Antibody Fv Variants Against a Bacterial Gfo/Idh/MocA Family Oxidoreductase

Target, a Gfo/Idh/MocA family oxidoreductase from Bacteria: MKKLRIGLVGAGRMGAFHAETIEKRLSGAELYAVADPVSGAAEKLIHTLGSSAKAYDNPLDMFKDSGVDGVVIASPARTHAENIIRAAQNGKAVFCEKPMAVTIEEADRVIQTVNEYNVPLQVGFNLL
Starting antibody Fv (H: marks the heavy chain, L: the light chain, each numbered sequentially): VH: EVQLQQSGPELVKPGASVKMSCKASGYTLALYETHWVKQKPGQGLEWIGYIFLLDDEIKYNEKFKGKATLTSDKSSSTAYMELSSLASEDSAVYYCARALAYGYFDYWGQGTLVTVSA VL: NIMMTQSPSSLAVSAGEKVTMSCKSSQSVFDSDYMIDFLAWYQQKPGQSPKLLIYWASDRASGVPDRFTGSGSGTDFTLTISSVQAEDLAVYYCHQYYDGYTFGGGTKLEIK

Co-folded model of the target and the binder:
């Protein structure tokens, strides 16, 4: 049975928790890629975890990677709506930490995009 | 499962130093902040500092700078705290704790009792 | 430095009663980057280490009974125990982790 290949947005403290959860605790999933705009942050997380995941600086490049089945968004809340929208436009299932968006306008755009591209969206605080 | 196993109680004389350990199991130590907390008998909790290997970061409560020294050994999954120049006010239980997501402590060690007596 | 003030310092109630306890911070502990209050509650039973009850002001940690509810935002937070049980005998500490790491003085709960 094939594991779901997960791209993680955010290599900070919250991202590290999600990365370890995906790689070592979730059956049926593996950490395929990590994206963080801070130079070297994704690589450092991947190396420390001992993972074979790919590193990206720009999440948009990760969303275009056909090897990614779904994404986990663990970046600051103000980035959530744009990351959900861009992941959905590339056909990726999305798990995003609360909140989905920081304004009603952004929330409407997220819902419209998710419906248009017919991708799953889950909003929450953790994967367990 | 996640566990933090601390070293045993210490009985020491004023002016001495003590180094205690906190062995982590069930997770990758370097990915999380390891915090240390002091509790004097019958009193509340006081934060000492943390060590975070992923970012090579150590942070101290100003009150404990010069008193506490935090180190960590990734290969043995063990964090350490050394307390120097011990005095009676250093008599306490000392906890290590794992922090998630900017600092709430989801797992605590069982504590190390330090008793400083003349 | 963010100071944390808990009240009352102690209380005694009968099993089955509702208990509320207060935690107030000297500054807001709301983080606008994550849209979360960086406040936790811990339970410390006699002779034991602290145990996480609530994180992010209102989220229950795994295995914590539904009778424990965290609420509040910004500077004013409340822990509620809807129907106190004998095993709830403990000191309850709030903890801010927004700027530095500061604990409240604790609320001691006794069961009659």
């Amino acid at each position: 049975m094939k594991k779901l290949r997960i791209g993680l947005v955010g290599a900070g403290r919250m991202g590290a928790f999600h990365a370890e959860t995906i790689e070592k605790r979730l059956s049926g999933a593996e950490l395929y890629a990590v994206a963080d705009p801070v130079s070297g942050a994704a690589e450092k997380l991947i190396h420390t975890l001992g993972s074979s995941a790919k590193a990206y600086d720009n999440p948009l490049d990760m969303f275009k990677d056909s090897g990614v089945d779904g994404v986990v968004i663990a970046s600051p809340a103000r980035t959530h709506a744009e990351n959900i929208i861009r992941a959905a436009q590339n056909g990726k299932a999305v798990f995003c930490e609360k909140p989905m968006a920081v304004t009603i306008e952004e929330a409407d755009r997220v819902i419209q995009t998710v419906n248009e591209y017919n991708v799953p969206l889950q909003v929450g605080f953790n994967l367990l | 499962e996640v566990q933090l196993q601390q070293s045993g109680p210490e009985l020491v004389k004023p002016g001495a130093s003590v180094k205690m350990s906190c062995k982590a199991s069930g997770y990758t130590l370097a990915l999380y902040e390891t915090h240390w907390v002091k509790q004097k008998p019958g009193q509340g909790l006081e934060w000492i500092g943390y060590i975070f290997l992923l970012d090579d970061e150590i942070k101290y409560n100003e009150k404990f700078k010069g008193k506490a020294t935090l180190t960590s050994d990734k290969s043995s999954s063990t964090a350490y705290m050394e307390l120097s120049s011990l005095a009676s006010e250093d008599s306490a239980v000392y906890y290590c704790a794992r922090a998630l997501a900017y600092g709430y402590f989801d797992y605590w060690g069982q504590g190390t009792l330090v008793t400083v007596s003349a | 430095n963010i100071m944390m003030t808990q009240s009352p310092s102690s209380l005694a109630v009968s099993a089955g009663e509702k208990v509320t306890m207060s935690c107030k911070s000297s500054q807001s502990v709301f983080d606008s980057d994550y849209m979360i209050d960086f406040l936790a509650w811990y339970q410390q039973k006699p002779g034991q280490s602290p145990k996480l009850l609530i994180y992010w002001a209102s989220d229950r940690a795994s295995g914590v009974p539904d009778r424990f509810t965290g609420s509040g935002s910004g500077t004013d937070f409340t822990l509620t125990i809807s129907s106190v049980q004998a095993e709830d005998l403990a000191v309850y500490y709030c903890h801010q982790y927004y700027d530095g790491y500061t604990f409240g003085g604790g609320t001691k709960l006794e069961i009659k």

The structures and the binding verdicts below both come from computation; none of them was measured.

1. In silico, the H:Phe52Tyr + H:Ala101Pro variant's affinity improved over the baseline, the best design so far. H:Phe52, in CDR-H2, lay against target Arg13, and H:Tyr52 kept that contact. In CDR-H3, H:Ala101 had touched only target Met14, whereas H:Pro101 reached Arg13, Met14 and Phe17. The larger nonpolar surface of proline may have helped, although the two substitutions were not separated. Both were carried into the new baseline.

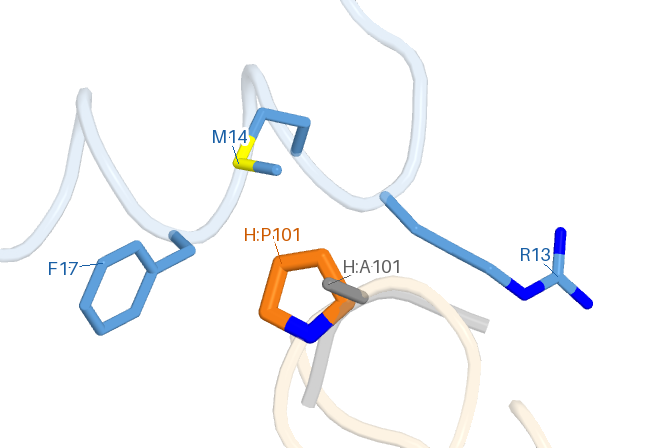
H:Ala101Pro, with the old side chain in gray, the new one in orange, and target residues Arg13, Met14 and Phe17 in blue. In every panel, a dashed line is a polar contact in that particular model; a bond that most other predictions lack is treated as absent in the text.

2. Here is the call for H:Tyr32Arg + H:Glu33Leu: predicted binding was far down. Both residues belong to CDR-H1. In the baseline, H:Tyr32 rested on target Phe17 and Glu20 and hydrogen-bonded to Glu20, while H:Glu33 formed a salt bridge with Arg13. The variant could not be placed reliably, so it offers no new contacts to read. A likely factor is the loss of the negative charge facing Arg13, but the pair was tested only together. The baseline stood.

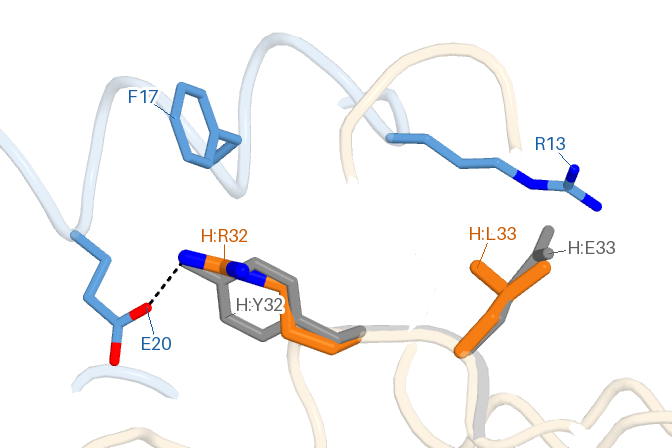
H:Tyr32Arg and H:Glu33Leu, shown with target residues Arg13, Phe17 and Glu20.

3. The H:Tyr52Asp + L:Tyr55Trp variant, set against the baseline, was predicted to be a much weaker binder of the target. H:Tyr52 had lain against target Arg13; L:Tyr55, a framework residue, had no steady contact with the target. No dependable placement emerged for the variant. Aspartate could in principle attract Arg13, so opposite charge alone evidently did not rescue the design. Loss of the aromatic ring is a plausible cause, with some doubt left by the light-chain substitution. Neither change was kept.

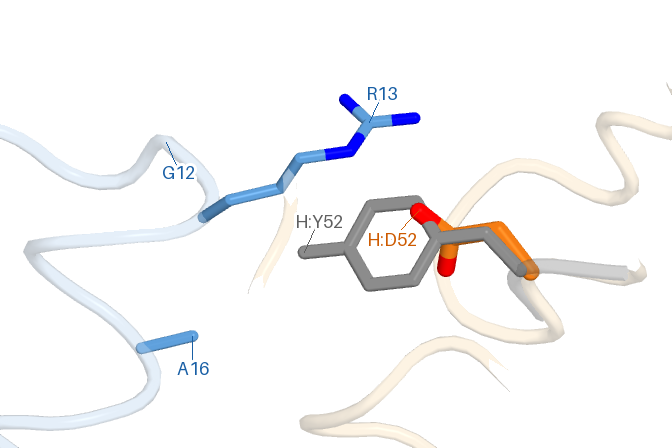
H:Tyr52Asp, with the variant laid onto the earlier design's pose, near target residues Gly12, Arg13 and Ala16.

4. In silico, the H:Glu33Asp + L:Asp33Tyr variant's affinity was on par with the baseline. H:Asp33 preserved both the packing and the salt bridge with target Arg13, as expected of a shorter side chain with the same charge. In CDR-L1, L:Asp33 had bridged to target Arg78 and shared a backbone-to-backbone hydrogen bond with Ala77. L:Tyr33 instead lay against Pro76 and Ala77, and its side chain hydrogen-bonded to the backbone of Ala77. Elsewhere, H:Asp55 lost its salt bridge with Arg13. These gains and losses may roughly cancel. The baseline was left unchanged.

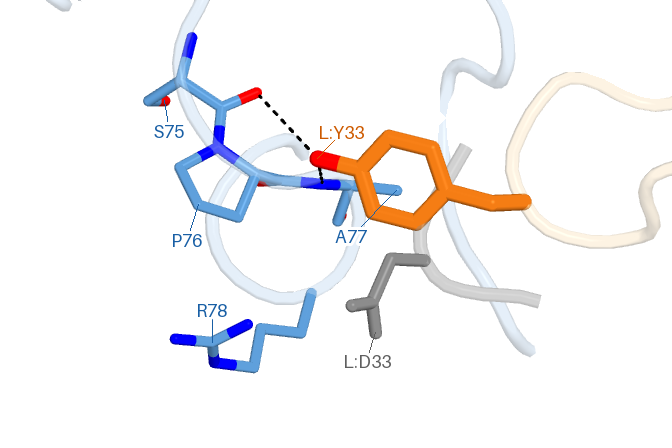
L:Asp33Tyr, shown with target residues Ser75, Pro76, Ala77 and Arg78.

5. Here is the call for H:Tyr32Leu + H:Tyr52Arg: predicted binding was far down. The baseline's H:Tyr32 combined packing on target Phe17 and Glu20 with a hydrogen bond to Glu20, and H:Tyr52 covered Arg13. The variant again had no trustworthy placement. Leucine cannot supply a side-chain hydrogen bond, and arginine brings a positive charge toward the positive Arg13; either could have contributed. Both substitutions were dropped.

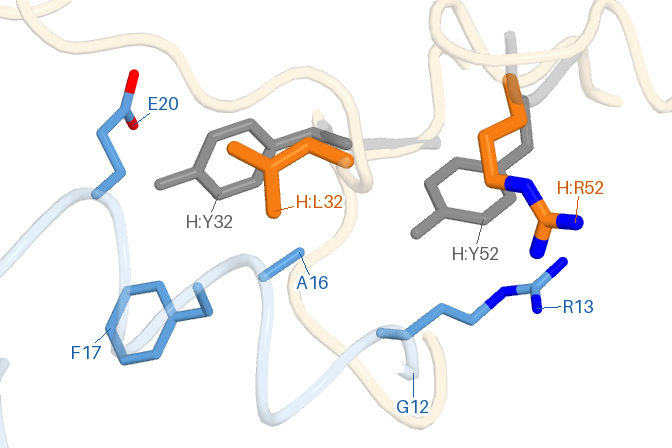
H:Tyr32Leu and H:Tyr52Arg, with the variant laid onto the earlier design's pose, near target residues Gly12, Arg13, Ala16, Phe17 and Glu20.

6. The H:Leu31Val + H:Glu57Asp variant, set against the baseline, was predicted to be a stronger binder of the target. In CDR-H1, H:Leu31 had touched target Ala16, Glu20, Thr48 and Leu49; the smaller H:Val31 gave up Thr48 and kept the rest. In CDR-H2, H:Asp57 retained the salt bridge of H:Glu57 with Arg13 and also packed on that residue. Nearby, H:Thr28 gained contacts with Glu20 and Leu49, and H:Tyr32 gained a hydrogen bond to Arg25. The smaller valine may have allowed a better local fit, though the pair's effects cannot be divided. Both substitutions joined the baseline.

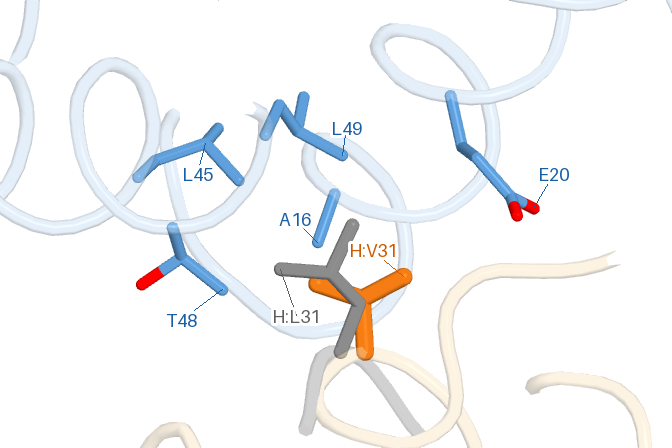
H:Leu31Val, shown with target residues Ala16, Glu20, Leu45, Thr48 and Leu49.

7. In silico, the L:Ile36Glu + L:Tyr101Trp variant's affinity improved over the baseline. L:Ile36, in CDR-L1, had rested on target Phe125. L:Glu36 held that contact and added a salt bridge with Lys98. In CDR-L3, position 101 had no steady target contact either as tyrosine or as tryptophan. The new charge pairing is therefore the more visible explanation, but not a proven one. Both substitutions were carried forward.

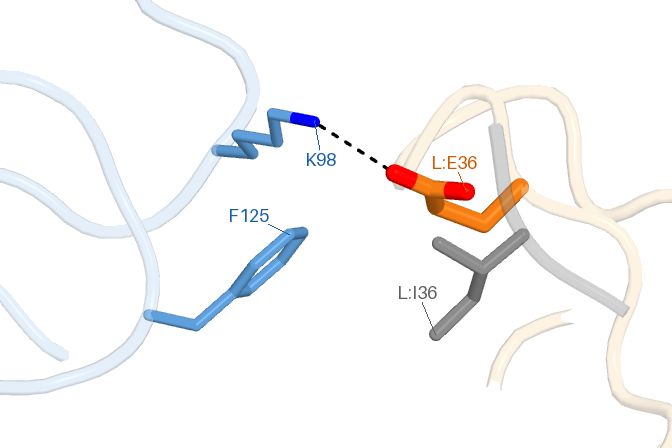
L:Ile36Glu, shown with target residues Lys98 and Phe125.

8. Here is the call for H:Thr28Tyr + H:Val31Leu: predicted binding was down. H:Tyr28 kept the backbone hydrogen bond to target Glu20 but lost the side-chain one, while its side chain gained hydrogen bonds to Lys24 and to the backbone of Leu49. H:Leu31 added contacts with Leu45 and Thr48. H:Tyr32, however, lost its hydrogen bond to Arg25. Most of the visible changes were gains, so the contacts do not explain the decline. The baseline kept H:Thr28 and H:Val31.

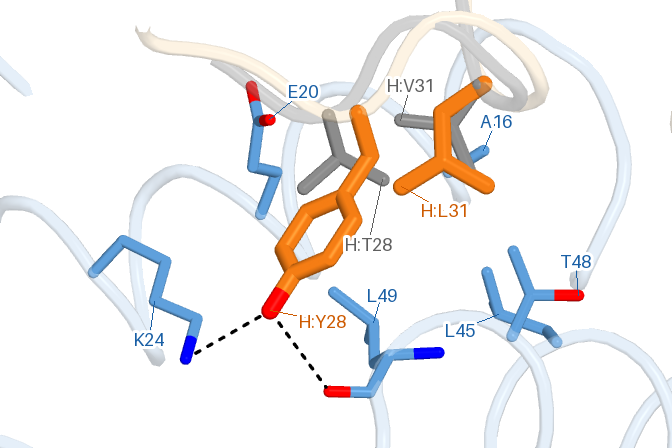
H:Thr28Tyr and H:Val31Leu, shown with target residues Ala16, Glu20, Lys24, Leu45, Thr48 and Leu49.

9. The H:Val31Thr + L:Asp33Gly variant, set against the baseline, was predicted to be a much weaker binder of the target. H:Val31 had lain against target Ala16, Glu20 and Leu49; H:Thr31 made no steady contact. L:Asp33, which by this stage rested on Pro99, gave way to a glycine with only faint contacts to Met14, Ala74, Ser75 and His80. The whole binding pose also shifted. Threonine is close to valine in size but more polar, which may suit this spot less well; glycine's missing side chain may matter too. Neither substitution was retained.

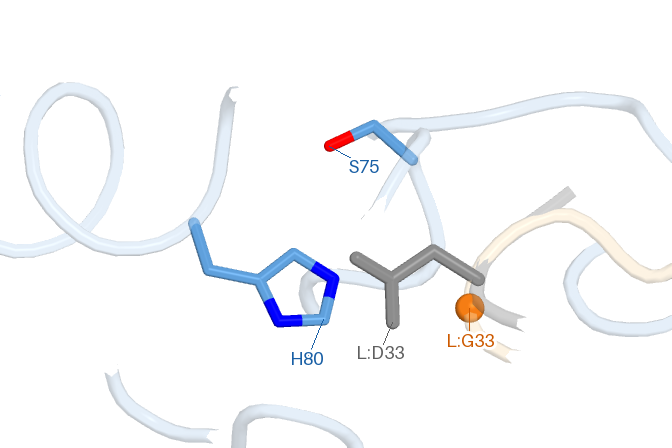
L:Asp33Gly, with the old binder laid onto the new pose, near target residues Ser75 and His80.

10. In silico, the H:Leu54Ile + L:Tyr34Leu variant's affinity declined relative to the baseline. H:Ile54 still packed on target Lys44 and Thr48, but the backbone hydrogen bond to Lys44 disappeared. L:Leu34 touched Lys98 in place of the Met14 and Phe125 contacts made by L:Tyr34. H:Tyr50 also lost its hydrogen bond to Arg13, and H:Asp57 its packing there. Replacing an aromatic ring with a smaller aliphatic chain may have weakened the light-chain contact, but the heavy-chain change could share the blame. The baseline was unchanged.

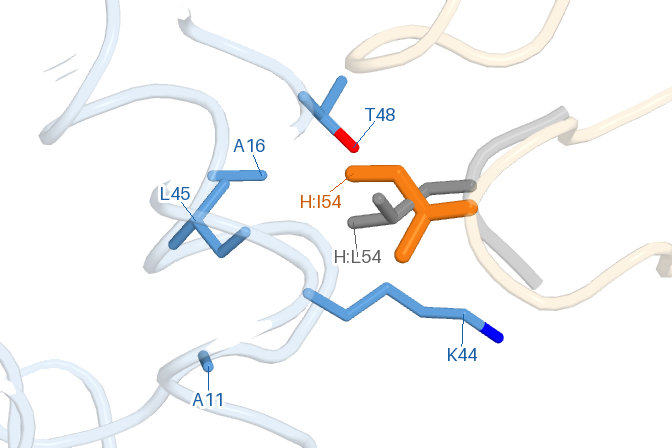
H:Leu54Ile, shown with target residues Ala11, Ala16, Lys44, Leu45 and Thr48.

11. Here is the call for H:Tyr52Pro + H:Tyr102Ala: predicted binding was far down. H:Tyr52 had covered target Arg13. H:Tyr102, in CDR-H3, had packed on Met14, Glu97 and Phe125, while its side chain hydrogen-bonded to Glu97 and to the backbone of Phe125. The variant's placement was too uncertain to interpret. Alanine can offer neither the ring nor the hydroxyl of tyrosine, a probable part of the loss, but position 52 changed as well. Both tyrosines stayed.

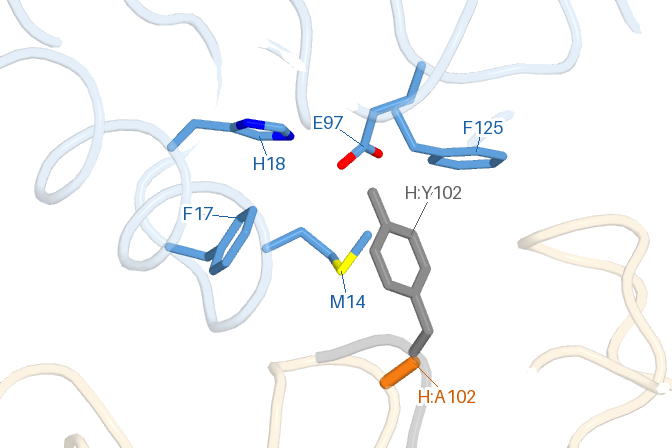
H:Tyr102Ala, shown with target residues Met14, Phe17, His18, Glu97 and Phe125.

12. The H:Pro101Asp + L:Asp33Asn variant, set against the baseline, was predicted to be a much weaker binder of the target. H:Asp101 still touched target Arg13 and Met14 but lost Phe17, and no salt bridge with Arg13 appeared. L:Asn33 had only a marginal contact with Pro99. H:Val31 lost Leu49, and H:Tyr102 lost its hydrogen bond to Glu97. A charged side chain is a poor match for the nonpolar Phe17, which may account for some of the drop. Both substitutions were discarded.

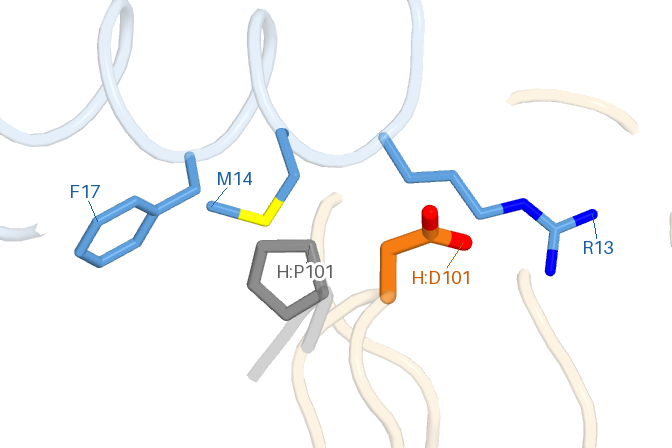
H:Pro101Asp, shown with target residues Arg13, Met14 and Phe17.

13. In silico, the H:Tyr52Phe + L:Glu36Lys variant's affinity declined relative to the baseline. H:Phe52 maintained the packing on target Arg13. L:Lys36 still touched Phe125 but lost the salt bridge with Lys98. Placing one positive charge near another is the likelier source of the decline, although removal of the H:Tyr52 hydroxyl cannot be excluded. The baseline kept H:Tyr52 and L:Glu36.

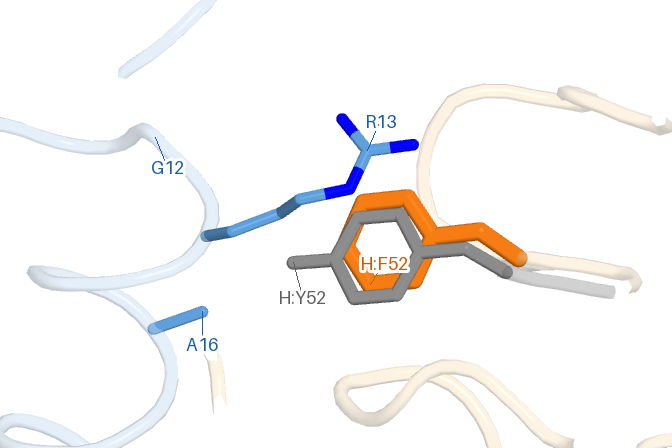
H:Tyr52Phe, shown with target residues Gly12, Arg13 and Ala16.

14. Here is the call for H:Tyr52Trp + L:Tyr34Trp: predicted binding was down. H:Trp52 packed on target Gly12 as well as Arg13. L:Trp34 kept Met14 and gained Glu97 and Lys98, but lost Phe125. H:Asp55 exchanged its salt bridge with Arg13 for one with Lys44, H:Val31 lost Leu49, and H:Leu54 lost its backbone hydrogen bond to Lys44. The bulk of the two tryptophans may have disturbed their neighbors; which one mattered more is unresolved. Neither was adopted.

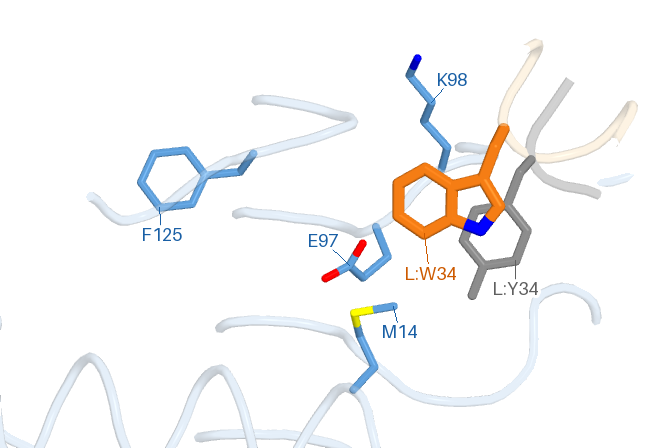
L:Tyr34Trp, shown with target residues Met14, Glu97, Lys98 and Phe125.

The best design overall was the baseline established with L:Glu36 and L:Trp101, which also carries H:Tyr52, H:Pro101, H:Val31 and H:Asp57. It was predicted to bind far better than the starting Fv.

Final antibody Fv: VH: EVQLQQSGPELVKPGASVKMSCKASGYTLAVYETHWVKQKPGQGLEWIGYIYLLDDDIKYNEKFKGKATLTSDKSSSTAYMELSSLASEDSAVYYCARALPYGYFDYWGQGTLVTVSA VL: NIMMTQSPSSLAVSAGEKVTMSCKSSQSVFDSDYMEDFLAWYQQKPGQSPKLLIYWASDRASGVPDRFTGSGSGTDFTLTISSVQAEDLAVYYCHQYYDGWTFGGGTKLEIK

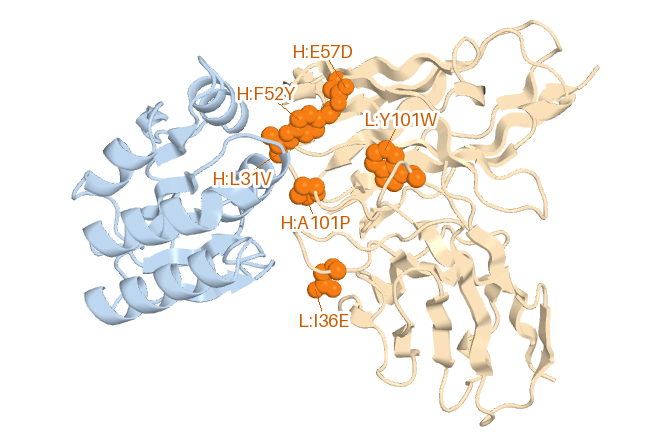
The whole final complex, with the target in pale blue, the binder in pale orange, and the side chains that differ from the start as orange spheres.

What this target wants from a binder

The predictions favor acidic side chains around target Arg13: H:Glu33, H:Asp55 and H:Asp57 all pair with it, and aspartate at H:33 was tolerated. At H:52, beside the same arginine, they favor tyrosine; aspartate, arginine and proline coincided with large losses, phenylalanine and tryptophan with plainer ones, always alongside a second substitution.

Near target Ala16, Glu20 and Leu49, a compact nonpolar residue is favored at H:31, with valine the best supported. H:Tyr32 and H:Tyr102 combine aromatic packing with hydrogen bonding, and their replacements fared badly, though never alone. H:Pro101 suits the surface formed by Arg13, Met14 and Phe17 better than aspartate appeared to.

On the light chain, glutamate at L:36 fits target Lys98, and lysine there is best avoided. Tyrosine at L:34 is favored over leucine or tryptophan. L:33 is less settled: tyrosine was tolerated, while glycine and asparagine appeared only in much weaker variants. Because substitutions were tested in pairs, these preferences are guidance rather than isolated effects.